The target was a putative quinol monooxygenase from Mycobacterium malmoense, possibly a single domain of it: MPVTVLLELRLKPEAVPAARDIMRRALQDTRAFAGNLGTDVLVDQDDEAHWIINELWETVEHDEAYRKFRAGEGRLTELPLLLAAPPVKTRYVTTDV

The starting design was a 63-residue minibinder with three helices: MLSDYTAKEIRAMSYDEFIDLALAFFKEIMSKGGGEASKYANLTKDEFRDEYDSEYEAVDEIQ

Co-folded model of the target and the binder:
């Protein structure tokens, strides 16, 4: 069953230009990773330093394999330096409403 | 510069070596972002490490 992951980022304002470049490179790997069905970066219209990374995965297991990659050889060591607050990750399934 | 290293290479560094690189990277990106670039110019290694330790634990849990 497909899942949607929303990763909320609150960036330091000074870091926004660097975050664009760093995330552009990082998301190439994300979009190429097994089971990724698409990944979008959403920017809050009222706050350019408030982002949502919207990721769609074929299954929970694909998301979990991707997270293992990011915990190891795919670690984004620059990302903690860009943030003003801890990121928030939430996972969803689509429902019939 | 921190961006020149892979995650594997970074994990192989001593923590002290990593903090030197991370601080230099941090100062560079903050100065290029404009605004209050001088705000971080005099940030000491000890001050940076204390802040980084706090923030990294939270991010590592989610990443």
């Amino acid at each position: 069953m497909p899942v949607t992951v929303l990763l909320e980022l609150r960036l330091k304002p000074e870091a926004v230009p660097a975050a664009r470049d760093i995330m552009r490179r990082a998301l190439q790997d994300t979009r190429a990773f097994a089971g990724n069905l698409g990944t979008d970066v959403l920017v809050d219209q009222d706050d350019e330093a408030h982002w949502i990374i919207n990721e769609l995965w074929e299954t929970v297991e694909h998301d979990e394999a991707y997270r293992k990659f990011r915990a190891g050889e795919g670690r984004l060591t620059e990302l903690p330096l860009l943030l003003a607050a801890p990121p928030v990750k939430t996972r969803y399934v689509t429902t019939d409403v | 510069m921190l961006s020149d290293y892979t995650a594997k290479e970074i994990r192989a560094m001593s923590y002290d070596e990593f903090i030197d690189l991370a601080l230099a990277f941090f100062k560079e990106i903050m100065s290029k972002g404009g605004g209050e670039a001088s705000k971080y110019a005099n940030l000491t290694k000890d001050e940076f490490r204390d802040e980084y330790d706090s923030e990294y634990e939270a991010v590592d849990e989610i990443q």

The site combined nonpolar target residues, including Ala18, Pro80, Leu81 and Pro87, with charged ones such as Lys12, Glu14 and Arg75. The binder met it mainly through its second and third helices. All structures and binding effects here were predictions, not measurements, and may be mistaken. Each candidate carried one mutation in the binder and was compared with the reference, the best design up to that point.

The first candidate put lysine in place of Ile62, a third-helix residue resting on the target's Pro87 and Lys89. It was expected to be a weaker binder. No reliable pose emerged, perhaps because a positive charge beside the target's lysine was a poor substitute for nonpolar contact.

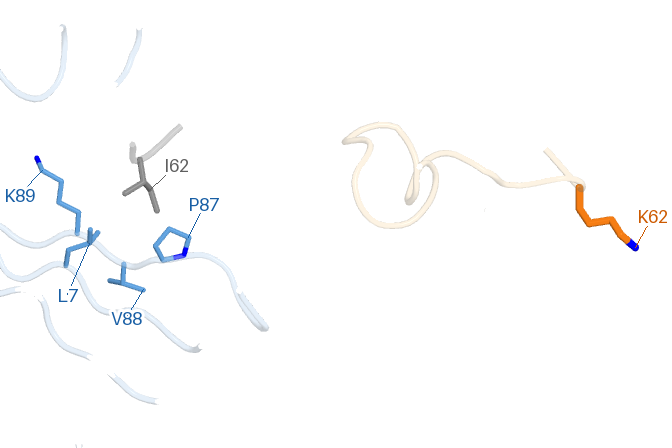
Lysine in place of Ile62, overlaid on the earlier pose near the target's Pro87 and Lys89, with the old side chain gray, the new one orange and target residues blue. In every panel, a dashed line is a polar contact in that particular model; the text follows the consensus of the predictions, so the two can differ.

Lysine in place of Arg11 altered a first-helix residue that hydrogen-bonded to the backbone of the target's Gly72. Predicted binding was essentially unchanged, and the reference stayed. The lysine found no lasting partner, which suggested that the bond had contributed little.

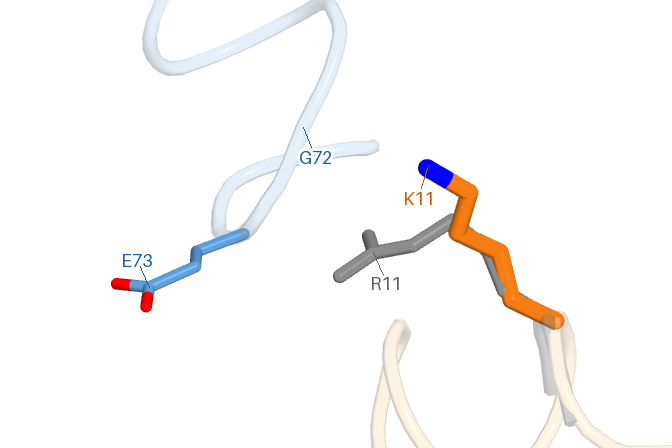
Lysine in place of Arg11, near the target's Gly72 and Glu73.

Next came phenylalanine in place of Lys39, a loop residue that only grazed the target's Glu14. This candidate was expected to bind about as well as the reference and was not adopted. The ring made no steady target contact, but there had been little to lose.

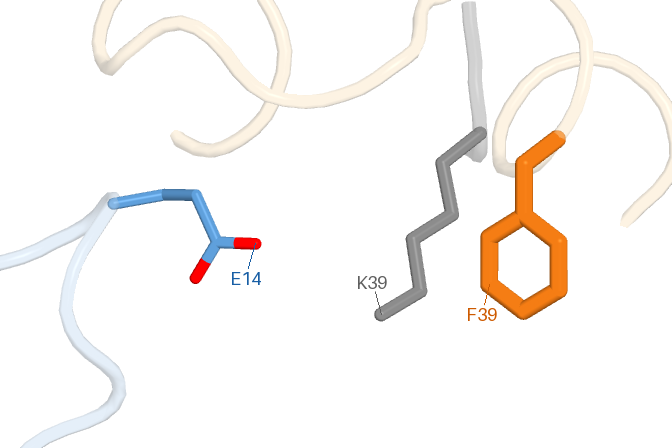
Phenylalanine in place of Lys39, near the target's Glu14.

In the second helix, Phe25 lay against the target's Glu78 and Leu81. With proline in its place, a weaker binder was expected. The complex had no dependable pose; proline lacks the backbone hydrogen that a helix needs and probably disturbed this one.

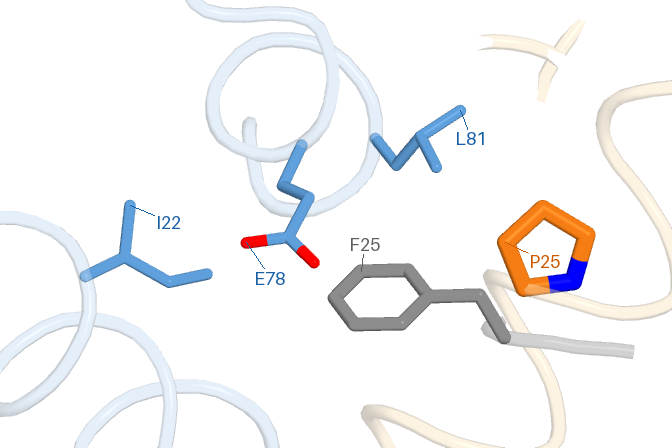
Proline in place of Phe25, near the target's Ile22, Glu78 and Leu81.

Methionine in place of Glu51 changed a third-helix position with no steady target contact. The candidate was expected to be a stronger binder and became the reference. Methionine did not engage the target either. Elsewhere, the binder's Phe25 picked up the target's Leu82 while its Tyr56 lost a hydrogen bond to the target's Arg75, but such shifts offered no clear explanation.

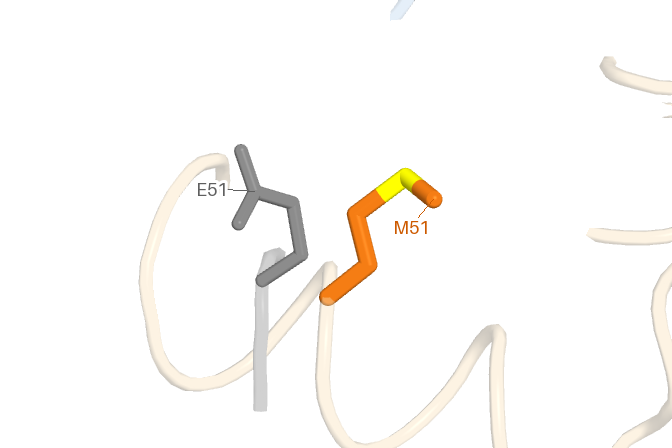
Methionine in place of Glu51, with no target residue close enough to draw.

Ala22, in the second helix, just brushed the target's Leu81. Tryptophan in its place was expected to make a much weaker binder. No convincing pose was found, plausibly because the large ring could not fit where a methyl group had been.

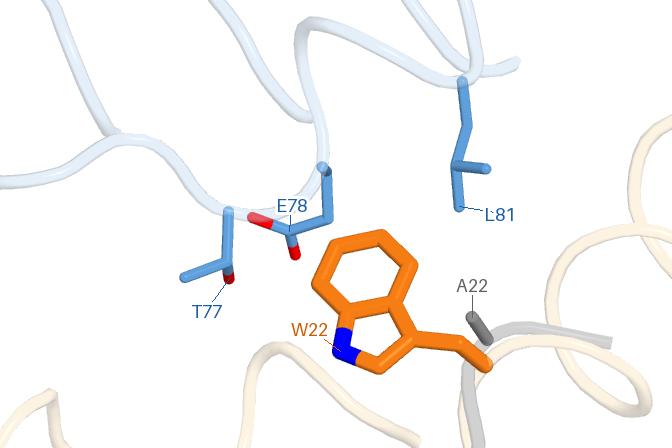
Tryptophan in place of Ala22, near the target's Thr77, Glu78 and Leu81.

Glutamine in place of Glu55 removed a charge from the third helix, where the glutamate now made only slight contact with the target's Lys12. The expectation was a weaker binder. Glutamine lay against the target's Pro80 and hydrogen-bonded to its Leu83 backbone, but the binder's Ile10, Phe25 and Ile29 each lost a contact. Reaching that backbone may have cost some fit elsewhere.

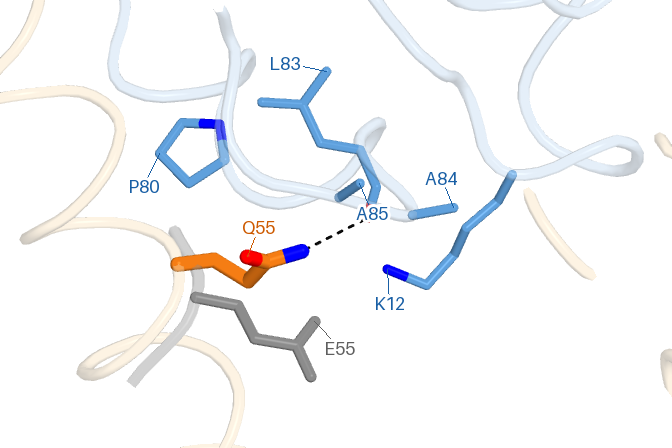
Glutamine in place of Glu55, with the old binder overlaid on the new pose near the target's Lys12, Pro80 and Leu83.

Further along that helix, Asp60 formed a salt bridge with the target's Arg75 and touched its Pro80. Serine in place of Asp60 was expected to give a weaker binder. Being uncharged, serine could not keep the bridge, and it held no other target contact, so the charge pair probably mattered.

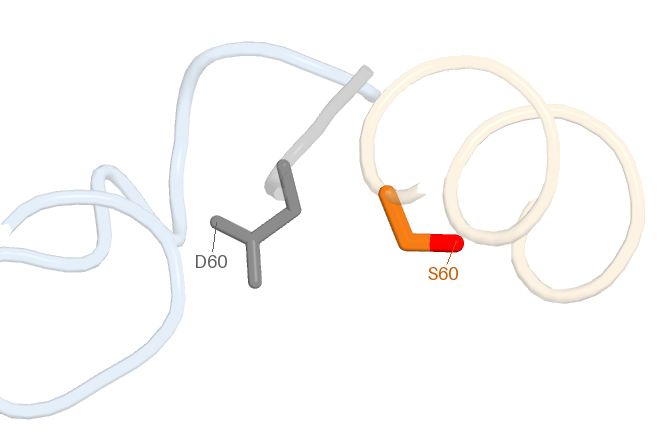
Serine in place of Asp60, with the old binder overlaid on the new pose and no target residue close enough to draw.

Proline in place of Ala37 changed a loop residue that had no regular contact with the target. This candidate was expected to be a weaker binder. Proline also stayed clear of the target, but the binder's Phe25 lost the target's Ile22 and Leu82, so a stiffer loop may have shifted the second helix.

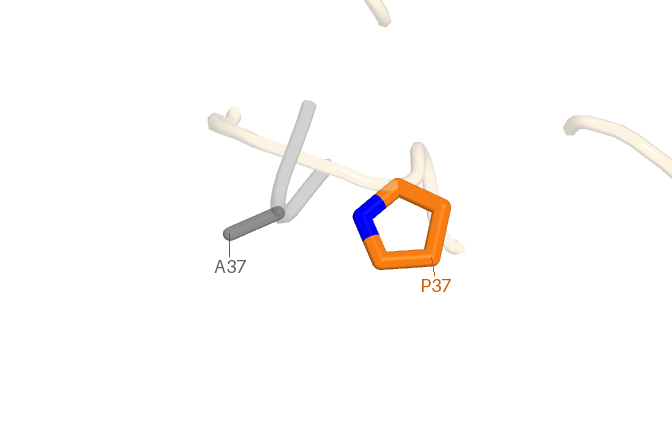
Proline in place of Ala37, with no target residue close enough to draw.

Near the binder's N terminus, Ser3 skimmed the target's Glu78. Lysine in its place led to a candidate expected to bind more weakly. Despite the opposite charges, no salt bridge formed and the contact stayed marginal.

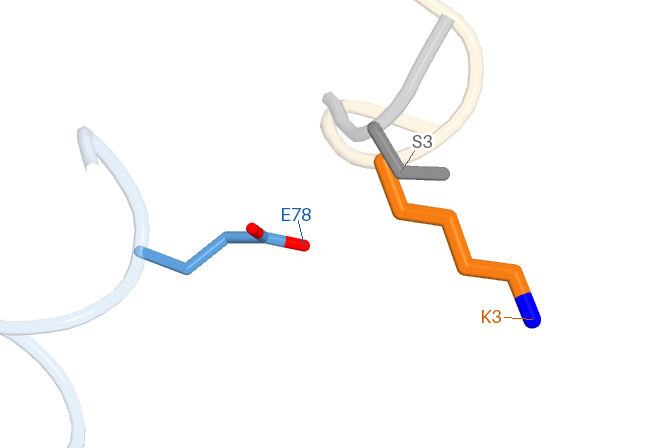
Lysine in place of Ser3, near the target's Glu78.

Asparagine in place of Ser3 offered the same glutamate a neutral amide. A weaker binder was again expected. Contact remained slight, and with both replacements the binder's Val59 lost the target's Pro86, a distant change that explained neither result well.

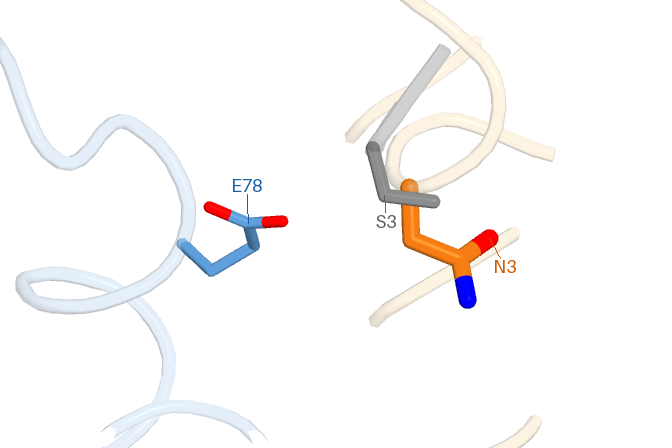
Asparagine in place of Ser3, near the target's Glu78.

Methionine in place of Ile10 changed a first-helix residue that sat against the target's Thr77. The result was expected to be a weaker binder. Methionine hardly reached the threonine, suggesting that the branched, less flexible isoleucine filled the spot better.

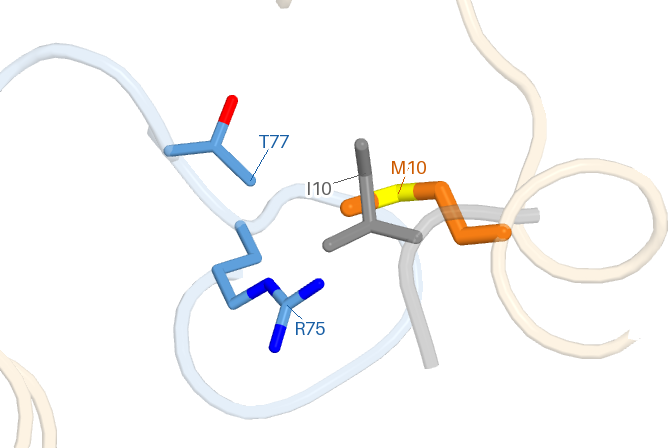
Methionine in place of Ile10, near the target's Arg75 and Thr77.

In this reference, Phe25 touched the target's Ile22, Glu78, Leu81 and Leu82. Tyrosine in its place added a hydroxyl, and the candidate was expected to be a weaker binder. Only the Glu78 and Leu81 contacts survived; the longer, more polar ring may have fitted poorly among the nonpolar residues.

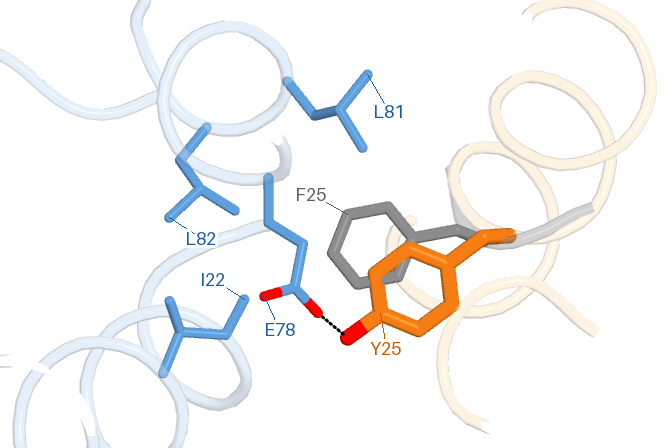
Tyrosine in place of Phe25, near the target's Ile22, Glu78, Leu81 and Leu82.

Phenylalanine in place of Lys39 was then tried on the Met51 reference, where the lysine formed a salt bridge with the target's Glu14. This time a weaker binder was expected. The ring again found no partner, but now it removed a charge pair, which probably explained why the same mutation fared differently.

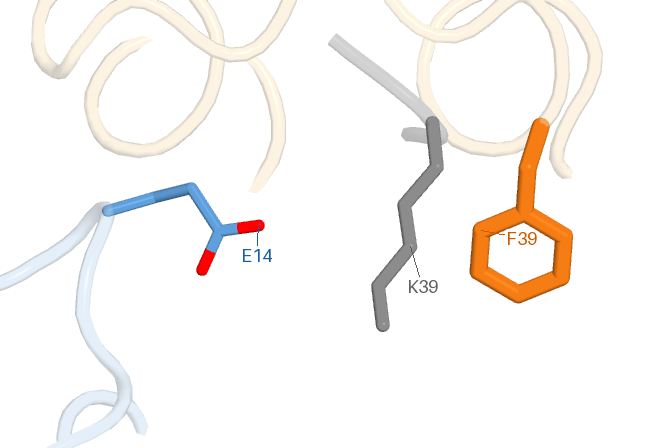
Phenylalanine in place of Lys39, near the target's Glu14.

Asparagine in place of Glu55 revisited the position that lightly touched the target's Lys12. This candidate was expected to be a much stronger binder, and it became the reference. Asparagine lay against the target's Pro80 and hydrogen-bonded to the backbone of both Pro80 and Leu83, whereas glutamine had bonded only to Leu83. Both amides removed the charge, so the likely difference was that the shorter one suited the spacing of this backbone.

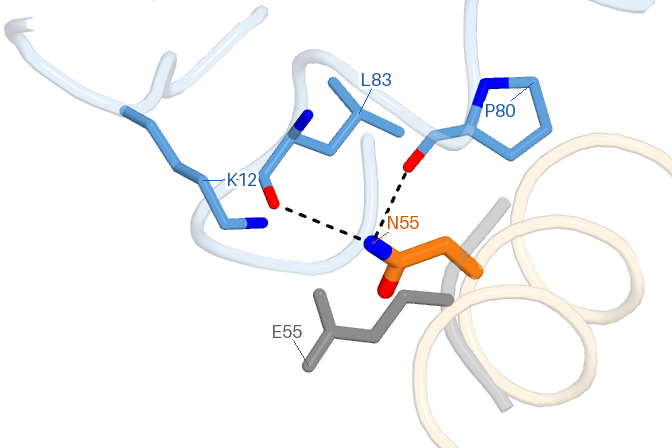
Asparagine in place of Glu55, with the old binder overlaid on the new pose near the target's Lys12, Pro80 and Leu83.

Phe48, in the third helix, pressed against the target's Leu81. With isoleucine in its place, a far weaker binder was expected. Isoleucine still touched that leucine, but the binder's Phe26 no longer did. The larger ring may have supported the whole nonpolar cluster around it.

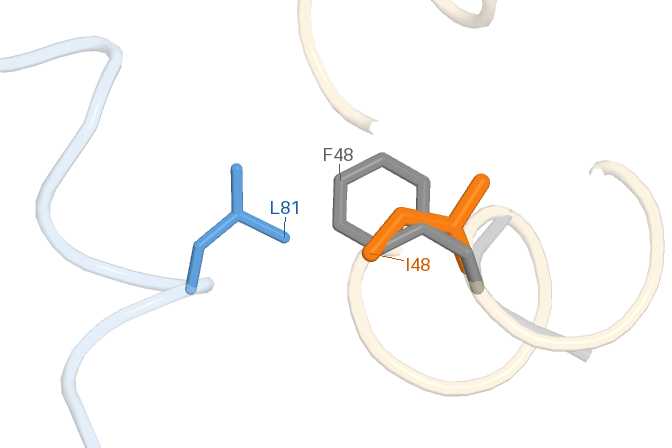
Isoleucine in place of Phe48, near the target's Leu81.

Phenylalanine in place of Tyr52 removed a hydroxyl from a third-helix residue that hydrogen-bonded to the target's Thr77 backbone and lay against its Pro80 and Leu81. The candidate was expected to be a much weaker binder. Of those contacts, only Leu81 remained, so the hydroxyl probably both supplied a bond and positioned the ring.

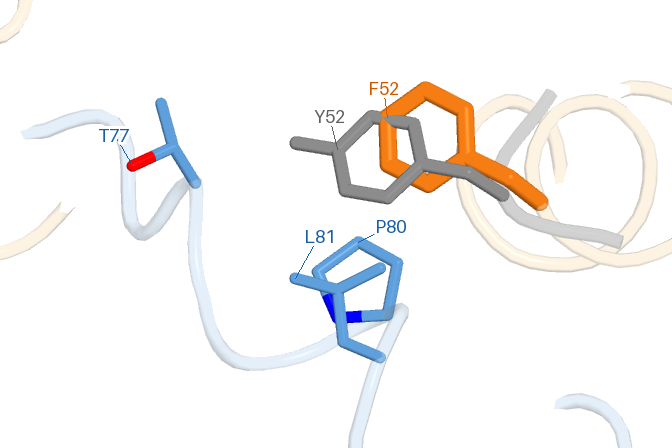
Phenylalanine in place of Tyr52, near the target's Thr77, Pro80 and Leu81.

Threonine in place of Phe25 shrank a side chain that now touched the target's Ile22, Glu78 and Leu81. A stronger binder was expected, and this became the reference. Threonine kept only Leu81, while the binder's Leu2 gained the target's Thr77 and Glu78, and its Ile29 gained the target's Ala15. A smaller residue that, unlike proline, preserved backbone hydrogen bonding may have let its neighbors settle closer, although it was tested only with Asn55 present.

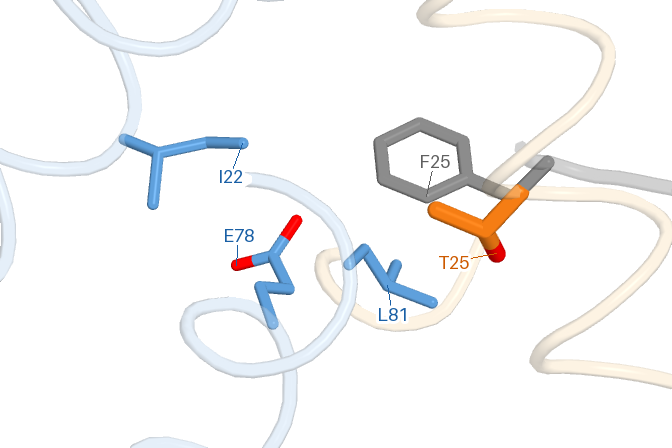
Threonine in place of Phe25, near the target's Ile22, Glu78 and Leu81.

At the binder's C terminus, Gln63 rested on the target's Arg70. Methionine in its place was expected to yield a weaker binder. It touched the target's Leu7, Leu9, Leu76, Leu79 and Pro87, and its backbone hydrogen-bonded to the target's Arg67. However, the binder's Ile62 lost a backbone hydrogen bond to the target's Lys89, so the new contacts may have come at the price of a displaced chain end.

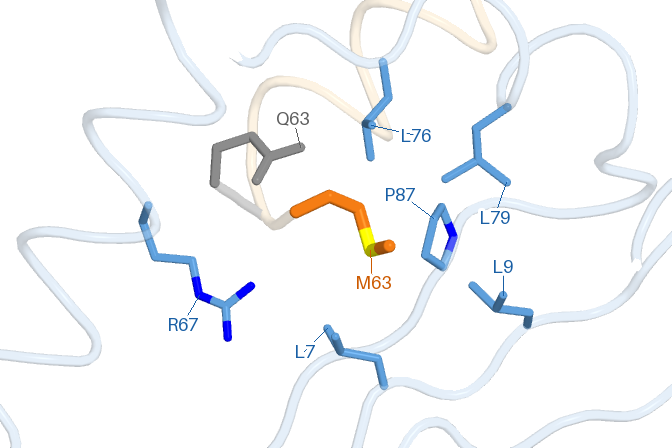
Methionine in place of Gln63, with the old binder overlaid on the new pose near the target's Leu7, Leu9, Arg67, Leu76, Leu79 and Pro87.

The best design overall carried Thr25, Met51 and Asn55. It had a confidently modelled interface and was expected to be a much stronger binder than the start: MLSDYTAKEIRAMSYDEFIDLALATFKEIMSKGGGEASKYANLTKDEFRDMYDSNYEAVDEIQ

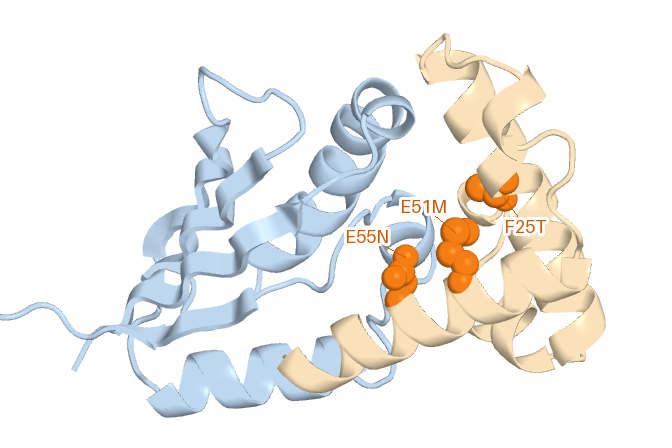
The final complex, with the target pale blue, the binder pale orange and the side chains that differ from the start shown as orange spheres.

The predictions favored a binder built around the target's Pro80 and Leu81. The binder's Phe26, Ile29, Phe48 and Tyr52 gave that leucine a nonpolar surround, with phenylalanine preferred to isoleucine at 48 and a small threonine at 25. The nearby target backbone called for well-placed polar groups: the hydroxyl of the binder's Tyr52 and the short amide of its Asn55. Around this center, the predictions favored keeping the binder's Asp60 opposite the target's Arg75, Lys39 within reach of the target's Glu14, and isoleucines at 10 and 62. Met51 was also preferred, for reasons the contacts left unclear.

The mutations to avoid, by the same predictions, were proline at binder positions 25 and 37, bulky tryptophan at 22, tyrosine at 25, the longer amide at 55, lysine at 62, and lysine or asparagine at 3. Methionine at 63 was disfavored too, a reminder that touching more of the target did not by itself improve predicted binding.